Side-chain replacements in a nanobody against a DUF6318 domain

The target is the DUF6318 domain-containing protein of Oryzihumus leptocrescens: MPAAARAHTPAGAEAFARYFFAQFNASLQQAKPDLLGGLASDACKSCQAFIDTAVEYRTNGQHYSGEPFTVATVGAIDQQGNDETRVLVSGVQHPGAVVDASGKIVQQTKYQKGQFSVHLKWINGAWVAEELKVVK

The starting nanobody, numbered sequentially rather than by an antibody scheme, is: QVQLVESGGGLVQPGGSLRLSCAASGSTSSIIKMGWYRQAPGEQRESVASMPLLLLGFYADSVKGRFTISRDNAKNTVALQMNSLKPEDTAVYYCHARTKRGGRTSDYWGQGTQVTVSS

Modelled complex:
Amino acid sequence: MPAAARAHTPAGAEAFARYFFAQFNASLQQAKPDLLGGLASDACKSCQAFIDTAVEYRTNGQHYSGEPFTVATVGAIDQQGNDETRVLVSGVQHPGAVVDASGKIVQQTKYQKGQFSVHLKWINGAWVAEELKVVK
Amino acid sequence: QVQLVESGGGLVQPGGSLRLSCAASGSTSSIIKMGWYRQAPGEQRESVASMPLLLLGFYADSVKGRFTISRDNAKNTVALQMNSLKPEDTAVYYCHARTKRGGRTSDYWGQGTQVTVSS
Repeated sequence: MPAAARAHTPAGAEAFARYFFAQFNASLQQAKPDLLGGLASDACKSCQAFIDTAVEYRTNGQHYSGEPFTVATVGAIDQQGNDETRVLVSGVQHPGAVVDASGKIVQQTKYQKGQFSVHLKWINGAWVAEELKVVK
Repeated sequence: QVQLVESGGGLVQPGGSLRLSCAASGSTSSIIKMGWYRQAPGEQRESVASMPLLLLGFYADSVKGRFTISRDNAKNTVALQMNSLKPEDTAVYYCHARTKRGGRTSDYWGQGTQVTVSS
């Protein structure tokens, strides 16, 4: 984790949100759910959906070829004291493929712009993802 | 407990379109993924399209560019728009939902809807 993402500031929350999506990408590219599991609370249903996707890849000998989600911008948009903030993350899902152990394509994705509101809490000296929502 | 009800199947000519819909009821707040599977006679059930919560659609290679999955989270529905249909798309299509509670996952299936593409 970058030192910037460990800072107890709005800028630290922004850096953590970038790191969160980098770890999401890596979790699917490497089929390693643990890369993401330590960054999110059990209460974050969408985070659990992301983690479950990586678990399926590991179970089936699959991985994502390419980058699942490219972050374009991040910005803190709401704060409740020093320990809670919402970060707006904008980016794109590029066309990509899920491949099996033999290199056969088993799934594909389409291009799409995406915007997420990431709710972060400062818990035990670290940022933790509590909720993700799609923003229209 | 999640219940899934499919609709929208039928008979269509090659090149035609159909839209499948699936409504989820029951303990829907635990759903982390919805999607569509299909099974032709004598074949294994295969994933067609899936949509993990907040993630975009993941499509089988055979349907990419022709099928589009979408969700209405407010109504707990998932739809599959099927365009440029081919005889190879003939199958029973099943709605799927996965739930997760306390680290435990469960999978739920609809009764299926027949899609027939007649050459």

All structures and binding outcomes described here are computed predictions, not measurements.

The first variant, L53R/F58T in CDR2, is predicted to bind more tightly than the starting design. R53 keeps the leucine's contacts with target K45 and S46, reaches A49 and adds a hydrogen bond to S46. The smaller T58 leaves target Y64, V98 and T109 for Q107, while binder L54 gains a backbone hydrogen bond to Q112. Polar side chains may suit these partly polar surroundings, although the two effects cannot be separated. Both replacements enter the baseline, the best design so far, against which each new variant is compared.

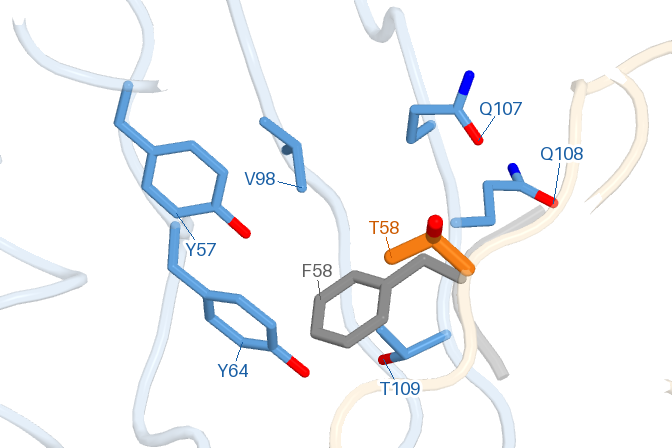
F58T near target Y64, V98, Q107 and T109, with the old side chain in gray, the new one in orange and target residues in blue. The close-ups each come from a single predicted structure, whose polar contacts are dashed; the text goes by what most predictions agree on, which may be fewer bonds.

R53H/R98V, in CDR2 and CDR3, ranks far lower. Histidine still bonds to target S46 but loses K45 and A49. Valine forms no lasting contact where R98 made salt bridges with target D52 and E56. Leaving that acidic helix face without its partner is a plausible cause, though the shorter reach at position 53 may contribute.

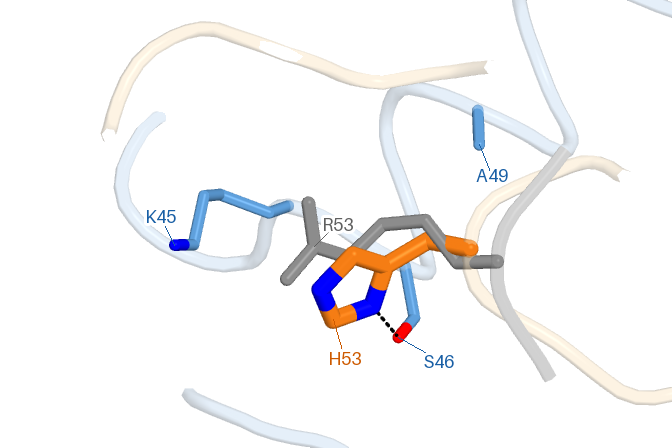
R53H beside target K45, S46 and A49.

With S29Q/L56N, in CDR1 and CDR2, the nanobody is predicted to bind more weakly. Position 29 only grazes target K45 with either side chain. L56 lies against target F24, L28 and F50 and bonds through its backbone to Q93, whereas asparagine merely brushes Q93 and the stretch from T109 to Q112. Lost hydrophobic packing is the likelier explanation.

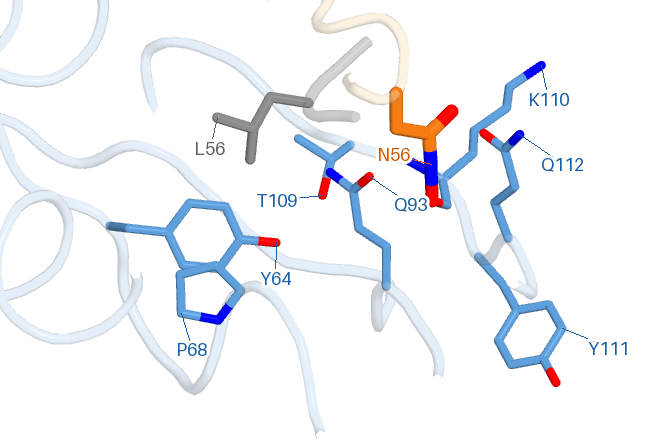
L56N with target Q93 and T109 through Q112.

K33M/L55R, in CDR1 and CDR2, is predicted to bind far worse, and the nanobody cannot be placed reliably. In the baseline, K33 forms a salt bridge with target E56, and L55 sits among F24, F50, F69, Q93 and F116. Removing an ion pair and introducing a charge into a largely aromatic pocket could each be costly.

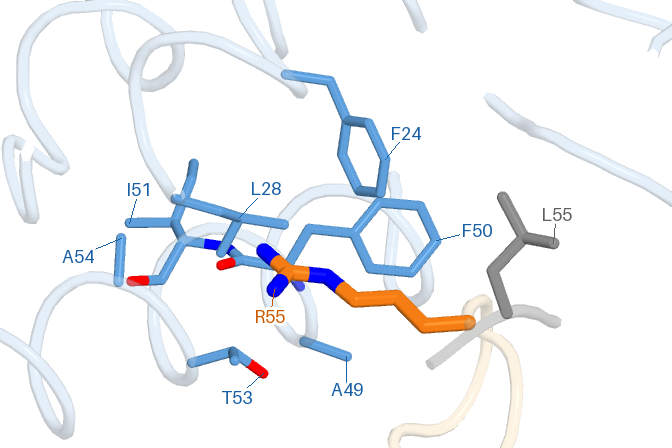
L55R, laid onto the baseline pose, near target F24, L28 and F50.

The CDR2 variant L54V/L55Y ranks about level with the baseline and is not retained. Valine keeps only target V134 from the broad surface that L54 covers, which includes S46, F116 and L132. Tyrosine gives up F24 and F50 but stays against F69 and F116 and bonds to the backbone of Q93 and Q112. The pocket thus appears to accept an aromatic ring, whose new bonds may offset the lost packing.

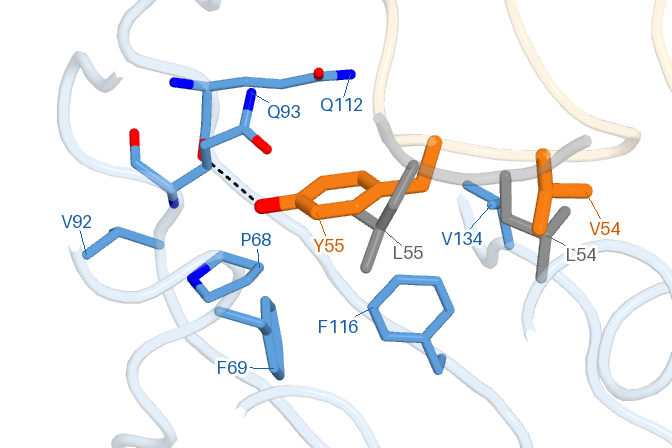
L55Y and L54V with target F69, Q93, Q112, F116 and V134.

For T58P/Y59R, also in CDR2, predicted binding is much weaker and no dependable pose emerges. In the baseline, T58 touches target Q107, while Y59 pairs backbone to backbone with Q108 and rests against K110. Proline could distort this strand-like pairing, and arginine could be repelled by K110, but neither is tested alone.

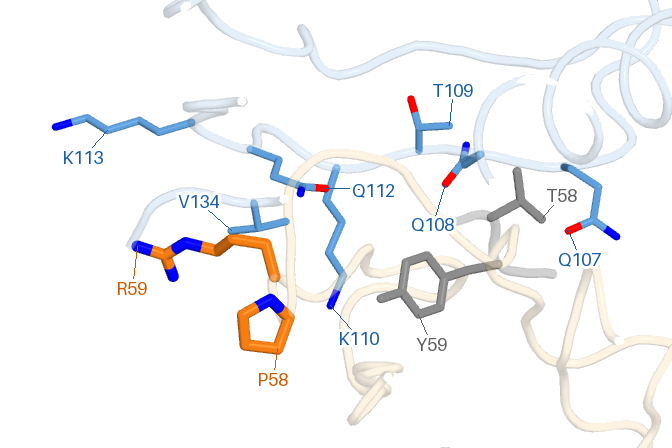
T58P and Y59R, laid onto the baseline pose, beside target Q107 through K110.

G57F, a single CDR2 replacement, is predicted to bind better and joins the baseline. Like the glycine, phenylalanine only skims target Q108, T109 and K110, so direct contact does not explain the gain. Nearby, binder L54 picks up target F50 while losing K133, and L56 picks up T53. Replacing a flexible glycine may settle the loop and seat these leucines better.

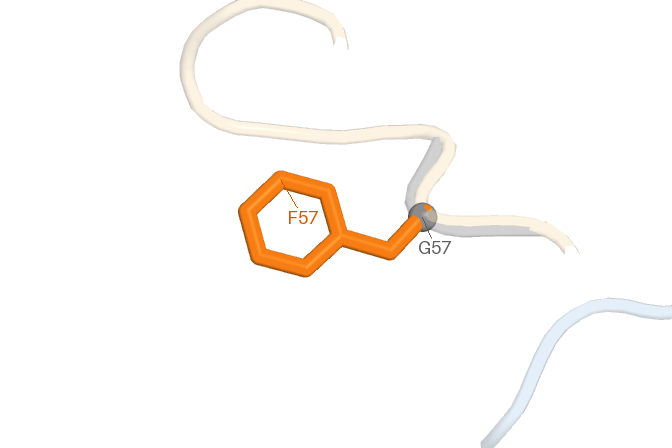
G57F, with no target residue close enough to be drawn.

I32M in CDR1 ranks lower. Isoleucine rests on target A49 and D52, while methionine keeps A49 and exchanges D52 for Q48. Binder L55 and L56 also lose Q93 and T53 respectively, although L56 gains Y64. A compact, branched side chain may fit this helix surface better than a long, flexible one.

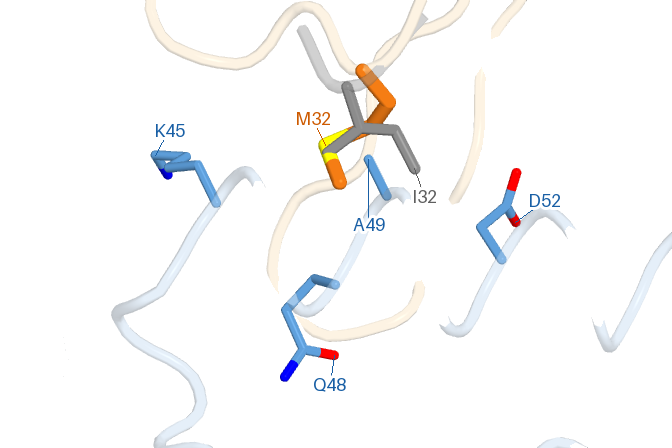
I32M against target K45, Q48, A49 and D52.

Y59V/K100Y, in CDR2 and CDR3, is predicted to bind more tightly and becomes the baseline. Valine loses the contacts with target Q107 and K110 but preserves the backbone pairing with Q108, which evidently needs no tyrosine. Y100 gives up the lysine's backbone bond to target K45, but both lies against and hydrogen-bonds to D42 and Q48. That combination of ring surface and hydroxyl may drive the gain, though V59 could share in it.

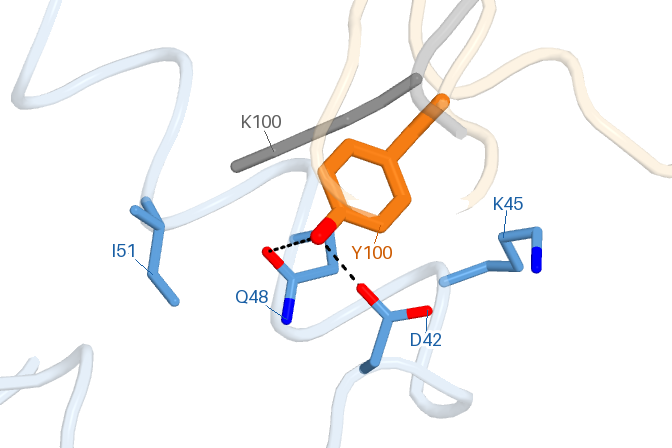
K100Y among target D42, K45 and Q48.

The variant L55K/Y100R, in the same two loops, ranks much lower. The pose shifts, and K55 withdraws from the target's aromatic pocket, retaining only a glancing contact with Q112. R100 bonds to target K45 and Q48 but loses D42. Because it resembles the lysine tolerated there earlier, the charge at position 55 is the stronger suspect.

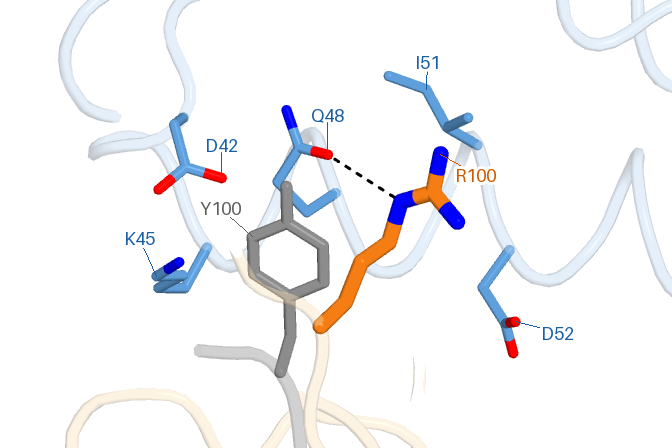
Y100R near target D42, K45, Q48 and D52.

L55I/Y100E is predicted to bind far more weakly. No trustworthy complex is obtained, so the new contacts are unknown. Isoleucine stays hydrophobic but changes the shape offered to target F24, F50, F69 and F116, while glutamate brings a negative charge to where tyrosine meets target D42. This pair alone cannot show which matters more.

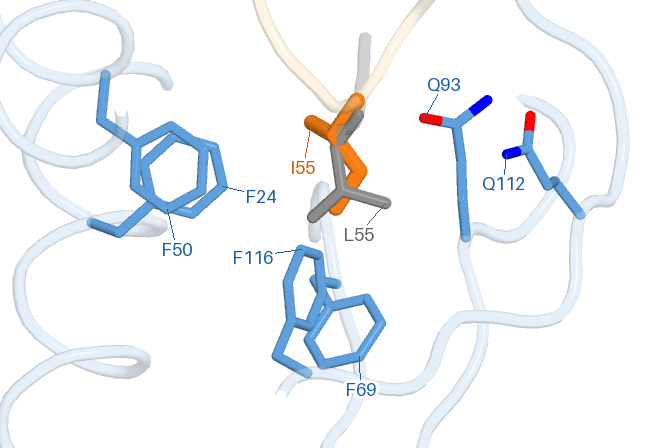
L55I with target F24, F50, F69 and F116.

F57L in CDR2 leaves predicted binding essentially unchanged, and F57 stays. Leucine likewise only skims target Q108 to K110. Binder L55 regains Q93, while framework A60 loses a backbone bond to Q107. The earlier benefit at position 57 therefore seems not to require a ring.

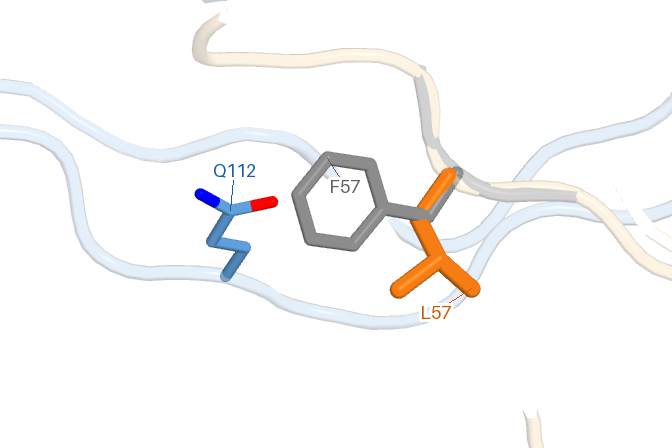
F57L near target Q112.

G103K in CDR3 also ranks about the same and is set aside. The glycine's backbone hydrogen bond to target D42 gives way to a salt bridge and side-chain contact with that residue. An ion pair that is probably exposed to water may be worth no more than the bond it displaces.

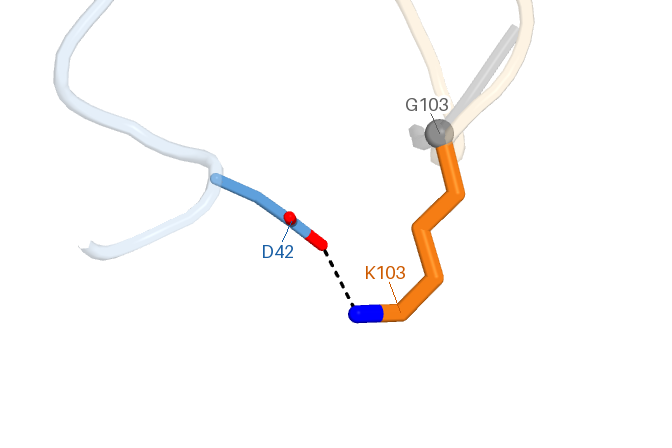
G103K beside target D42.

F57Y/R98K, in CDR2 and CDR3, is predicted to bind about as well as the baseline, which stands. Tyrosine remains as peripheral as phenylalanine, and lysine preserves the salt bridges to target D52 and E56. Positive charge, rather than arginine specifically, appears to be what position 98 supplies.

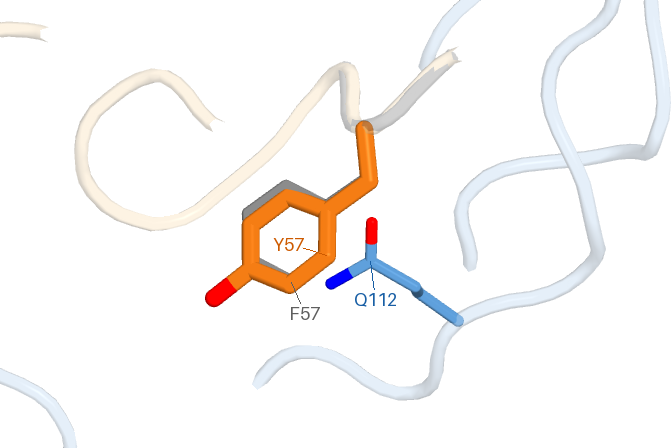
F57Y near target Q112.

Combining the CDR3 replacements R98K/G102R makes no appreciable difference in rank, and neither is kept. K98 again pairs with target D52 and E56. R102, like the glycine, hardly reaches target D42, so its added charge finds no firm partner.

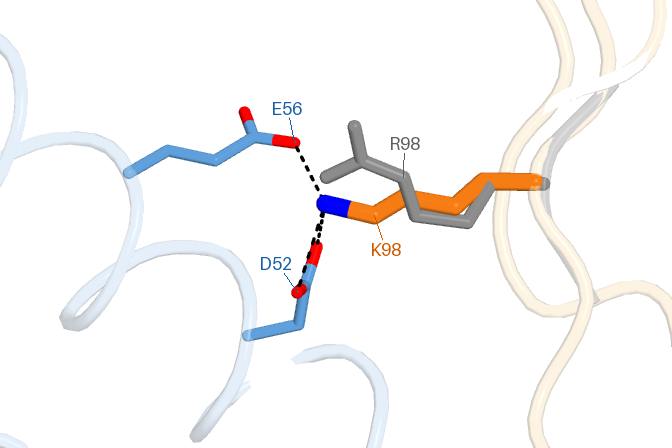
R98K facing target D52 and E56.

F57M/T58L in CDR2 is predicted to bind worse. Methionine stays at the margin of the interface. Leucine touches target Q107 and T109 but loses the threonine's hydrogen bond to Q107 and its contact with Q108, and binder A60 also loses its bond to Q107. Since position 57 tolerates other large side chains, the missing hydroxyl at 58 is the more probable cause.

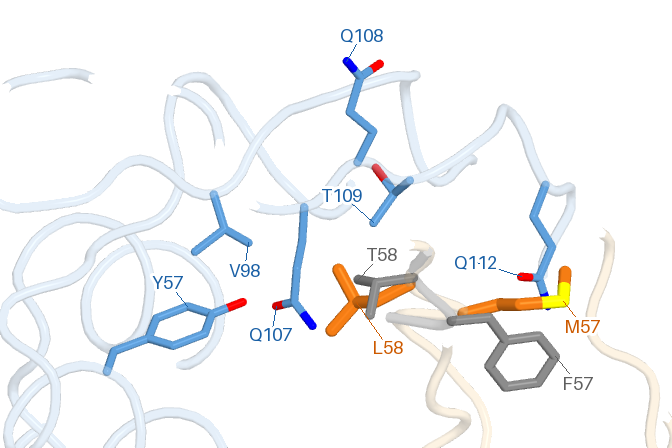
T58L and F57M near target Q107, Q108, T109 and Q112.

Y100E alone, in CDR3, ranks far lower, with no credible placement on the target. It removes the tyrosine that engages target D42 and Q48 and puts a carboxylate near D42 and D52, where repulsion is likely. This replacement suffices to account for the L55I/Y100E result, leaving the effect of L55I unresolved.

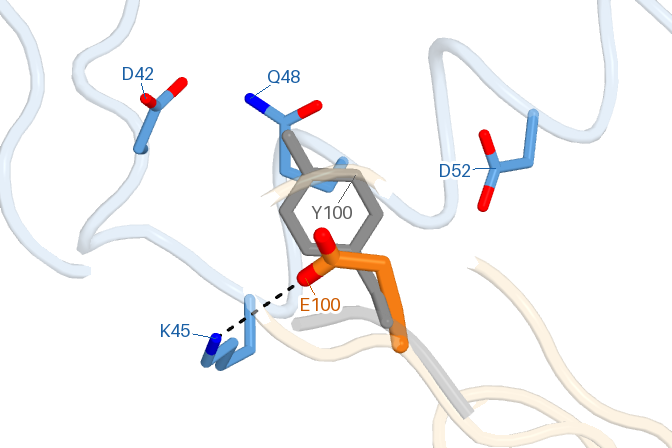
Y100E near target D42, K45, Q48 and D52.

The best design overall carries L53R/G57F/F58T/Y59V/K100Y and is predicted to bind far better than the starting nanobody, with a confidently modelled interface. Its sequence is: QVQLVESGGGLVQPGGSLRLSCAASGSTSSIIKMGWYRQAPGEQRESVASMPRLLLFTVADSVKGRFTISRDNAKNTVALQMNSLKPEDTAVYYCHARTYRGGRTSDYWGQGTQVTVSS

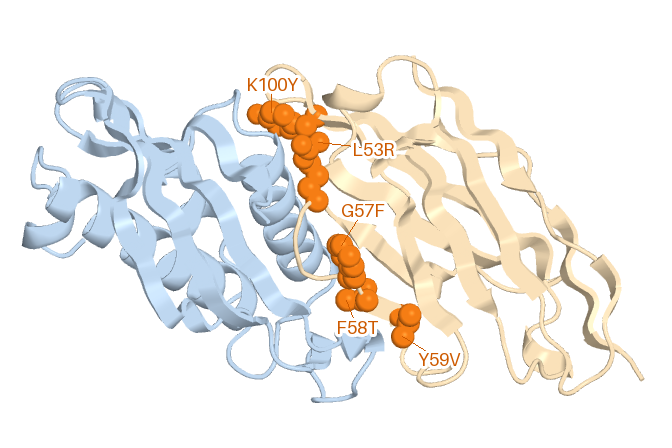
The final complex, with the target in pale blue, the binder in pale orange and side chains that differ from the start as orange spheres.

For this target, the predictions favor a hydrophobic CDR2 core, with leucines at binder positions 54 to 56 covering target F24, L28, F50, F69 and F116. Beside it they favor arginine at 53, a side chain rather than glycine at 57, threonine at 58, and a backbone at 59 to 61 free to pair with target V106 to Q108. Along the target helix, the preferred arrangement is isoleucine at 32, positive charges at 33 and 98 facing D52 and E56, and tyrosine at 100 against D42 and Q48. Extra positive charge at 102 or 103 brings no predicted benefit. The clearest replacements to avoid are glutamate at 100 and methionine at 32. Charge at 55, asparagine at 56, proline or leucine at 58, and neutral residues at 33 or 98 also look unfavorable, although that evidence comes only from paired replacements.